Target, a DUF2384 domain-containing protein from Hyphomicrobiales: MTPDQIAALNRAISKLFNRWQVDDELGSRILALDAERYRTWRLGELNCPDDDLRLRLSLLLGIHVQLCTFFSKPERGYAWMAKPNDVFGESPLSMLSSGDLNVLVRLQAYLAAETQAPF

Starting binder, a nanobody: QVQLQESGGGLVQAGGSLKLSCTASGLSISIYRMGWFRQIARKKREFVASISPGVGITNYLDSVKGRFIISRDDAKNTLYLQMNSLKPEDTAVYYCAARGVLGIPTDDNPDVYWGQGTQVTVSS

In silico complex, binder last:
């Protein structure tokens, strides 16, 4: 991934957090960043994200892209992230608040399976 | 109450074409995976084609691929199946089906909603 691609990914996820109404406490948990590093990331000044952060950002983008395959109106995807869900027993954003990378992986895998289901 | 109503079935000669329609009431198909199934007497209901909500990813039974085209018009709340190059083995009752995606809850929550079926008969 080139520096320009990393910067574009950071901007995309920062905008997505605005759409999902993710506050700083939740955002820092989702990205597993302490408060200072999260603020630096939000300002576009975290220039060399490590492998863990790059993976988290990529998974979040993948989640958004998959939701856009199911909903022609992206607002329905934003709402889906915030609403409690019988599949998980809580909202997807509440799941992500654990900061556990495996939760991000499982959520992306769930959406991928739903996309590929023949019926 | 949810209802799926098929139409467009009938008798057609081999090599001919038919277009099936399925109009929904009581649900918006825009958030459902929609599909067509068919059933020949004394056999299990067979998957024919499906189309996802949103961008409309399609899947087809191998034996109909290239001959059948599934499509949806969410504004008319209607699912279609264009059936071309029909063969006698395509003779069946065709059923419209709707399945919710992404765990979206409903008060009436069967796994799949089904239509009543429409007969397609392909004569040789």
């Amino acid at each position: 991934m080139t520096p320009d691609q990393i910067a574009a990914l950071n901007r995309a996820i920062s905008k997505l957090f605005n759409r999902w109404q993710v506050d700083d406490e939740l955002g820092s948990r989702i990205l597993a960043l302490d408060a200072e590093r999260y603020r630096t990331w939000r300002l576009g000044e975290l220039n060399c994200p490590d492998d863990d952060l790059r993976l988290r950002l990529s998974l979040l983008l993948g989640i958004h892209v998959q939701l856009c395959t199911f909903f022609s109106k992206p607002e329905r995807g934003y709402a889906w992230m915030a609403k409690p869900n019988d599949v998980f027993g809580e909202s997807p954003l509440s799941m992500l608040s654990s900061g556990d990378l495996n939760v991000l992986v499982r959520l992306q895998a769930y959406l991928a399976a739903e996309t590929q289901a023949p019926f | 109450q949810v209802q799926l109503q098929e139409s467009g079935g009938g008798l057609v000669q081999a090599g001919g074409s038919l277009k099936l329609s399925c109009t929904a009431s009581g649900l918006s198909i825009s958030i459902y995976r929609m599909g067509w199934f068919r059933q020949i007497a004394r056999k299990k209901r067979e998957f024919v084609a499906s189309i996802s909500p949103g961008v409309g990813i399609t899947n087809y039974l191998d034996s109909v691929k290239g001959r059948f085209i599934i499509s949806r018009d969410d504004a008319k709340n209607t699912l279609y199946l264009q059936m071309n190059s029909l063969k006698p083995e395509d003779t069946a009752v065709y059923y419209c089906a709707a399945r919710g995606v992404l765990g979206i809850p409903t008060d009436d929550n069967p796994d799949v909603y089904w239509g009543q079926g429409t007969q397609v008969t392909v004569s040789s």

The site joined two hydrophobic patches. Target F119 lay among binder R33, F37, F47, S50, A97, R99 and V112, while target F70, F71 and W80 met CDR3 around binder L102. Numbering runs sequentially along each chain, not by an antibody scheme. All structures and outcomes here were computed, not measured.

Design 1 swapped R to D at position 33, V to N at 55 and N to M at 59. Predicted affinity turned out far lower than for the starting binder, the first reference. No reliable pose emerged. Binder R33 had bonded to the backbone of target E114, and an acid there may have been repelled.

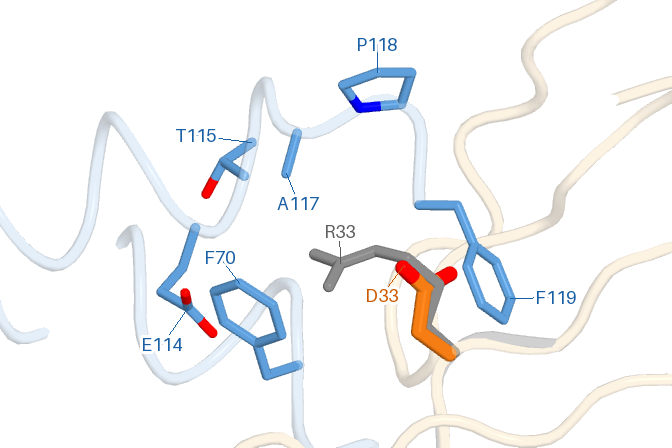
R to D at 33, overlaid on the earlier pose near target E114 and F119, with the old side chain gray, the new one orange and target residues blue. These views use one predicted model apiece and draw its polar contacts as dashes; the discussion ignores those that don't recur across predictions.

With R to S at position 33, P to T at 53 and A to S at 97, design 2 was expected to bind far more weakly. It could not be placed with confidence. Small polar groups had replaced side chains resting against target F119 and F70, plausibly uncovering both rings.

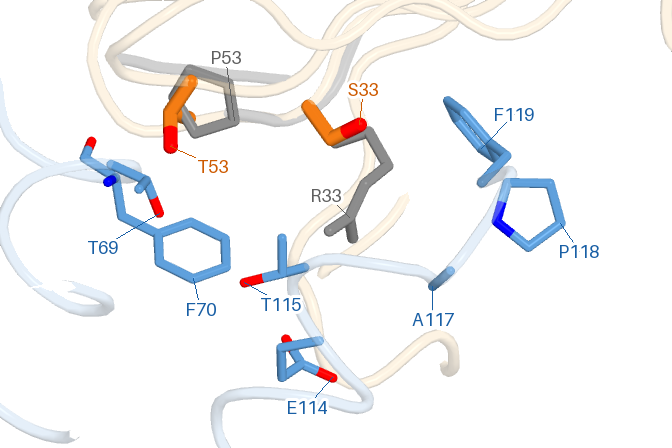
R to S at 33 and P to T at 53, overlaid on the earlier pose near target F70 and F119.

Design 3 swapped S to L at position 52, V to K at 55 and P to R at 105, which improved predicted binding. Binder L52 packed against target F70 and T115, and binder R105 formed a salt bridge with target D86, where neither predecessor had held a steady contact. Binder K55 kept the backbone bond to target T69, and G54 gained one to target F70. The credit could not be divided, and all three swaps entered the new reference.

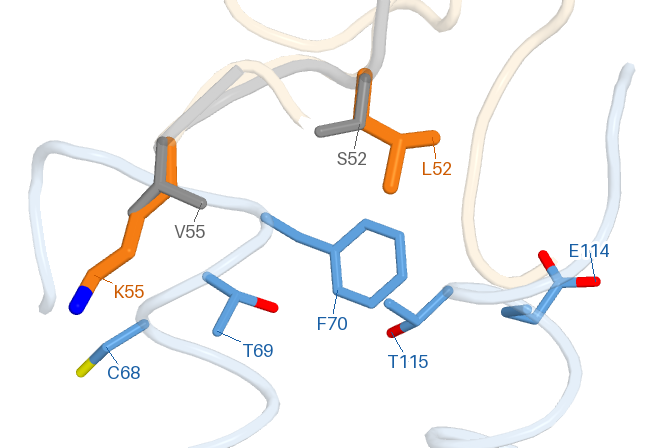
V to K at 55 and S to L at 52, with target T69, F70 and T115.

In design 4, S to R at position 50, L to F at 52 and G to A at 103 made the modelled binding far worse. Position 50 traded its hydrogen bond to target P118 for bonds to the T115 and A117 backbones, while binder R33 lost its bond to the target E114 backbone. The larger residues may have crowded this region.

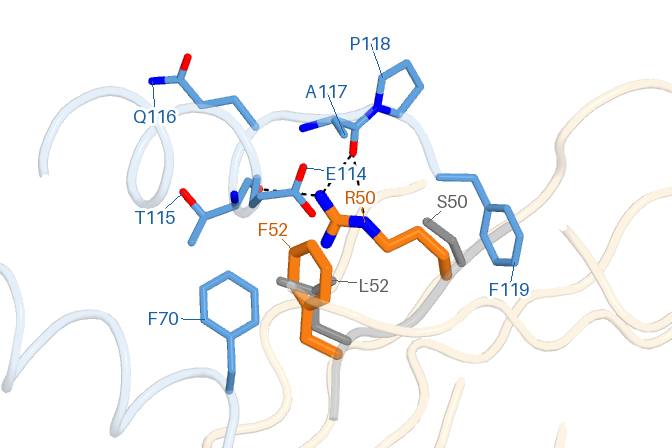
S to R at 50 and L to F at 52, with target F70 and E114 through F119.

Predicted affinity after I to Q at position 57, L to M at 102 and I to R at 104, design 5, came out far lower. There was no dependable pose to inspect. Binder L102 and I104 had both covered target F71 and W80, an aromatic surface that probably suited arginine poorly.

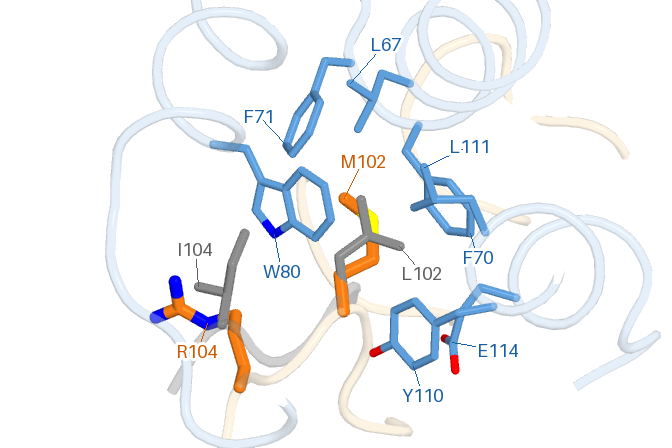
L to M at 102 and I to R at 104, with target F70, F71 and W80.

When design 6 applied L to F at position 102 alone, computed binding weakened sharply. The ring kept the leucine's packing partners and added target L67 and Y110. However, its backbone bonded to target N85 instead of W80 and E114, and binder G54 lost its bond to target F70. The extra bulk seemed to shift the loops out of register.

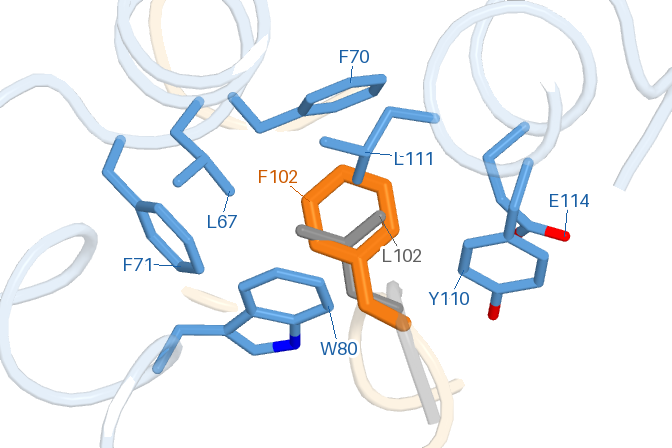
L to F at 102, among target L67, F71, W80 and Y110.

Design 7 swapped I to S at position 31, R to H at 33 and I to W at 104, which greatly impaired predicted binding. Binder S31 hydrogen-bonded to target R76, but H33 lacked the arginine's salt bridge to target E114 and its backbone bonds to E114 and A117. Binder W104 left target F71 for A79 and K83, while still touching W80.

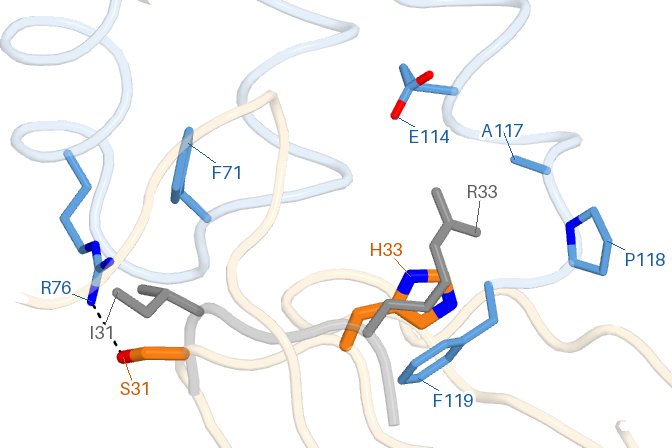
R to H at 33 and I to S at 31, with target R76, E114 and F119.

In design 8, L to H at position 52 made the modelled binding worse. Histidine stayed against target T115 and bonded to the A117 backbone, but gave up F70. The polar bond apparently did not repay the lost hydrophobic packing.

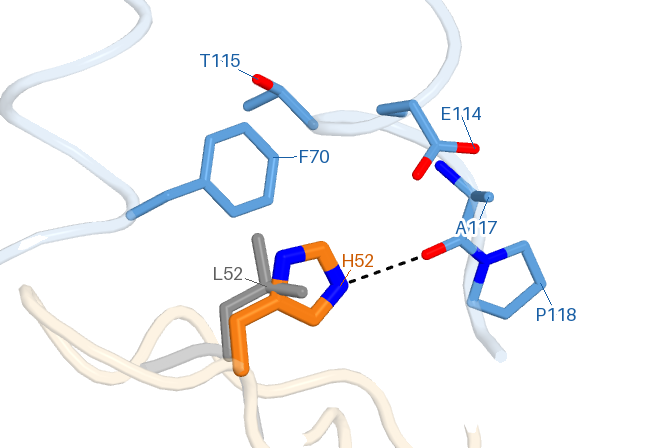
L to H at 52, with target F70, T115 and A117.

Computed affinity following R to L at position 33, design 9, was lower. Leucine still lay against target F119 but could not make the polar links to E114 and A117. Binder F47 and S50 also lost their hold on target P118. Arginine's charged tip therefore seemed to matter beyond the packing of its stalk.

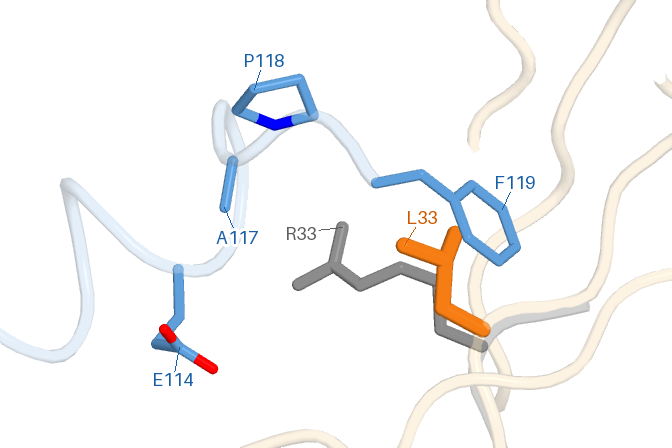
R to L at 33, with target E114, A117 and F119.

With R to N at position 33, L to S at 52 and K to G at 55, design 10 was expected to bind much more weakly. Its placement was uncertain. The shorter side chains presumably could not span the gaps to target E114, F70 and T69.

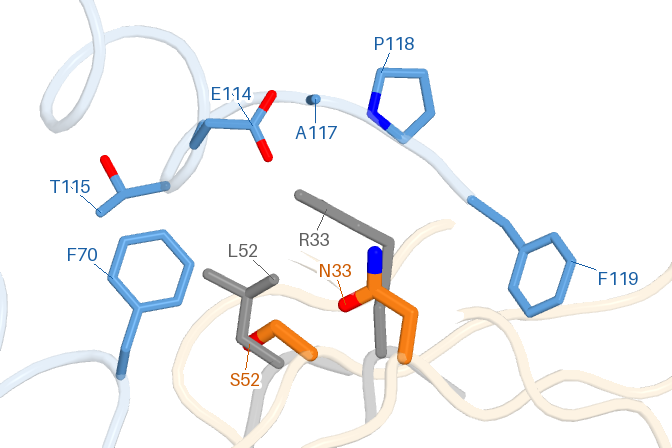
R to N at 33 and L to S at 52, with target F70, E114 and F119.

Design 11 swapped S to G at position 50, G to Y at 54 and G to R at 103, which severely reduced predicted binding. Binder Y54 lay along target F70 to S72, and R103 paired with target D86. Yet the CDR2 hydrogen bonds to the backbones of target T69, F70 and P118 disappeared, probably outweighing those additions.

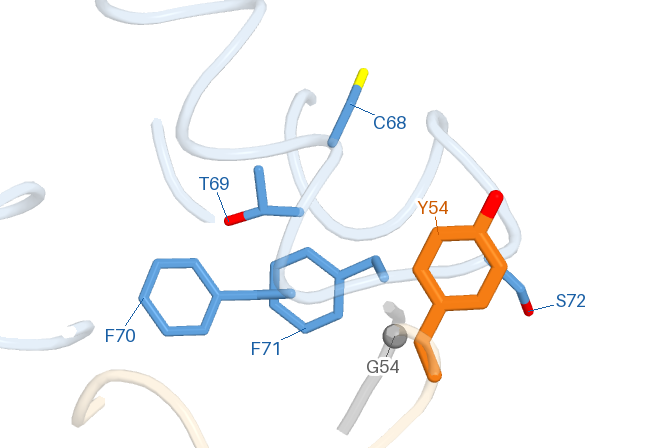
G to Y at 54, with target C68 through S72.

In design 12, V to Y at position 101 made the computed binding far worse. Valine had rested on target F70, and the variant found no convincing pose. The space likely could not take a large aromatic ring.

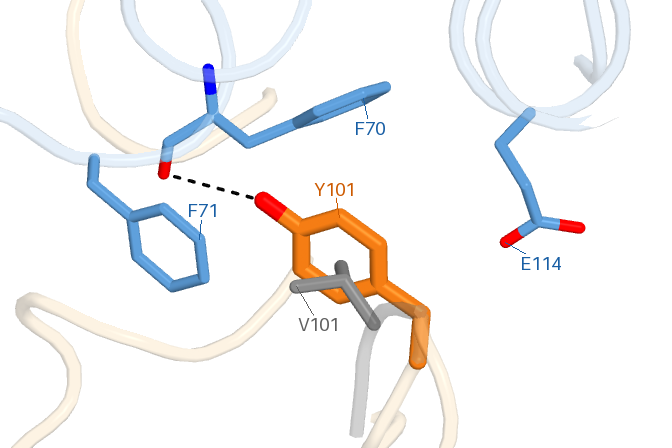
V to Y at 101, with target F70, F71 and E114.

Predicted affinity after R to W at position 33, S to G at 50 and P to K at 53, design 13, turned out far lower. Tryptophan covered target T115, P118 and F119 but offered E114 no charge. Binder G50 lost the serine's bond to target P118, and binder K53 only grazed the surface. Added packing again seemed a poor substitute for polar anchors.

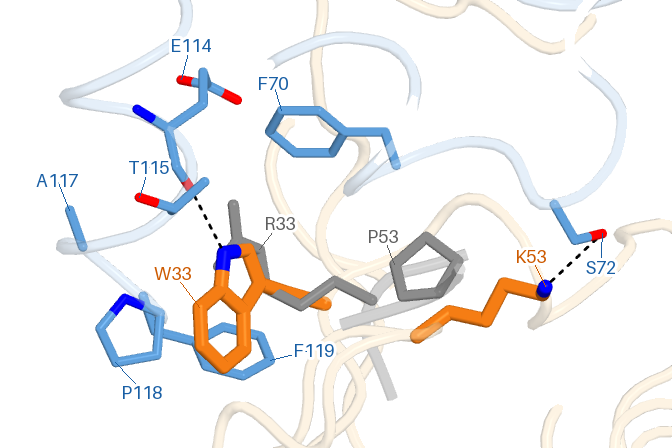
R to W at 33 and P to K at 53, with target F70, E114 and F119.

When design 14 applied G to K at position 100, modelled binding strengthened. Glycine had made no lasting contact, whereas lysine formed a salt bridge with target D86. Binder G103 gained a backbone bond to that same residue, V101 reached target F71, and R105 met target P84, although binder L102 lost its bond to target E114. The charge may have drawn CDR3 toward the acidic loop. This became the reference.

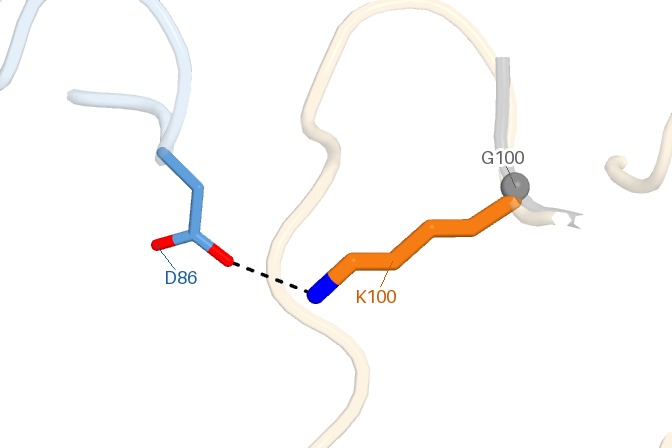
G to K at 100, with target D86.

Design 15 swapped G to S at position 35, L to F at 52 and P to V at 53, which greatly impaired predicted binding. No trustworthy pose resulted, so the cause stayed open. Added bulk beside target F119 or F70 was one possibility.

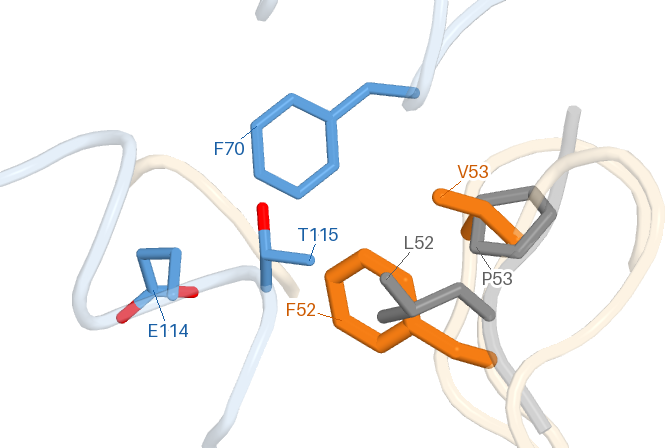
L to F at 52 and P to V at 53, with target F70, E114 and T115.

In design 16, L to E at position 52 made the modelled binding far worse. Glutamate only brushed target F70 and T115, and binder R33 and G54 lost their bonds to target A117 and F70, respectively. An acid was probably ill-suited between an aromatic ring and target E114.

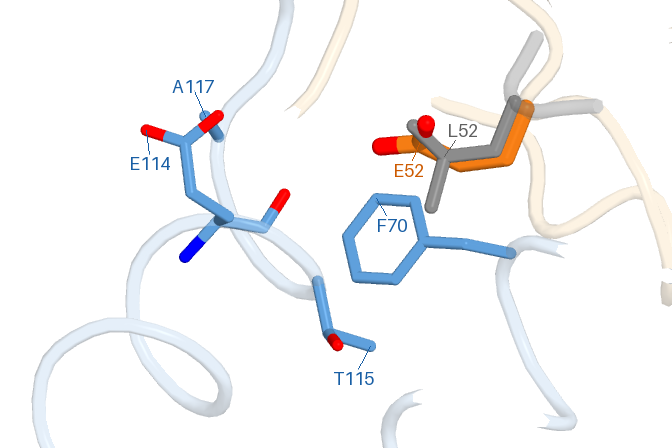
L to E at 52, with target F70, E114 and T115.

Predicted affinity following A to L at position 98, V to I at 101 and D to N at 108, design 17, was higher, and the swaps were kept. Binder I101 touched target F70 and F71 as valine had, L98 remained at the fringe of target F119, and N108 made no steady contact. Binder I31 and V112 lost their packing. The contacts did not explain the gain.

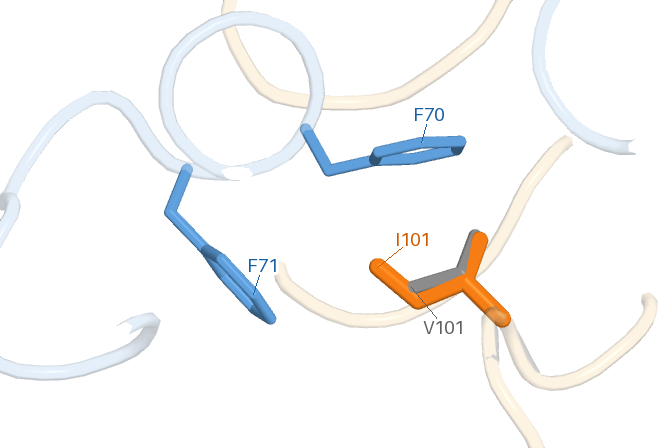
V to I at 101, with target F70 and F71.

Design 17 was the best overall, with a confidently modelled interface and far better predicted binding than the start. It carried L52, K55, L98, K100, I101, R105 and N108.

Final binder: QVQLQESGGGLVQAGGSLKLSCTASGLSISIYRMGWFRQIARKKREFVASILPGKGITNYLDSVKGRFIISRDDAKNTLYLQMNSLKPEDTAVYYCALRKILGIRTDNNPDVYWGQGTQVTVSS

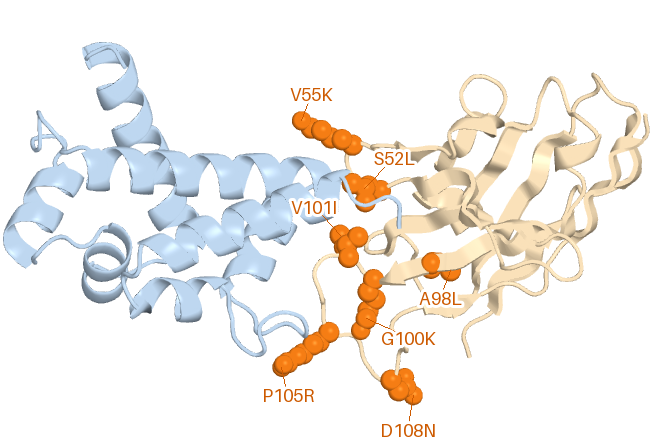
The final complex, with the target pale blue, the binder pale orange and side chains that differ from the start as orange spheres.

The predictions favored aliphatic side chains of moderate size on the patch formed by target F70, F71 and W80: leucine at binder positions 52 and 102, isoleucine or valine at 101, and isoleucine at 104. They favored arginine at binder position 33, pairing with target E114 and helping binder F37 and F47 enclose target F119. The best designs kept binder S50 and G54 small and hydrogen-bonded to the target backbone. Positive charge in CDR3 near target D86 was also favored. Binder K100 helped on its own, although R105 held the salt bridge in the final model.

The predictions disfavored aromatic rings at binder positions 101 and 102, polar or acidic residues at 52, and every replacement tried for R33, though only leucine was tested there alone. Bulky swaps that added contacts while breaking existing backbone hydrogen bonds repeatedly lowered predicted binding.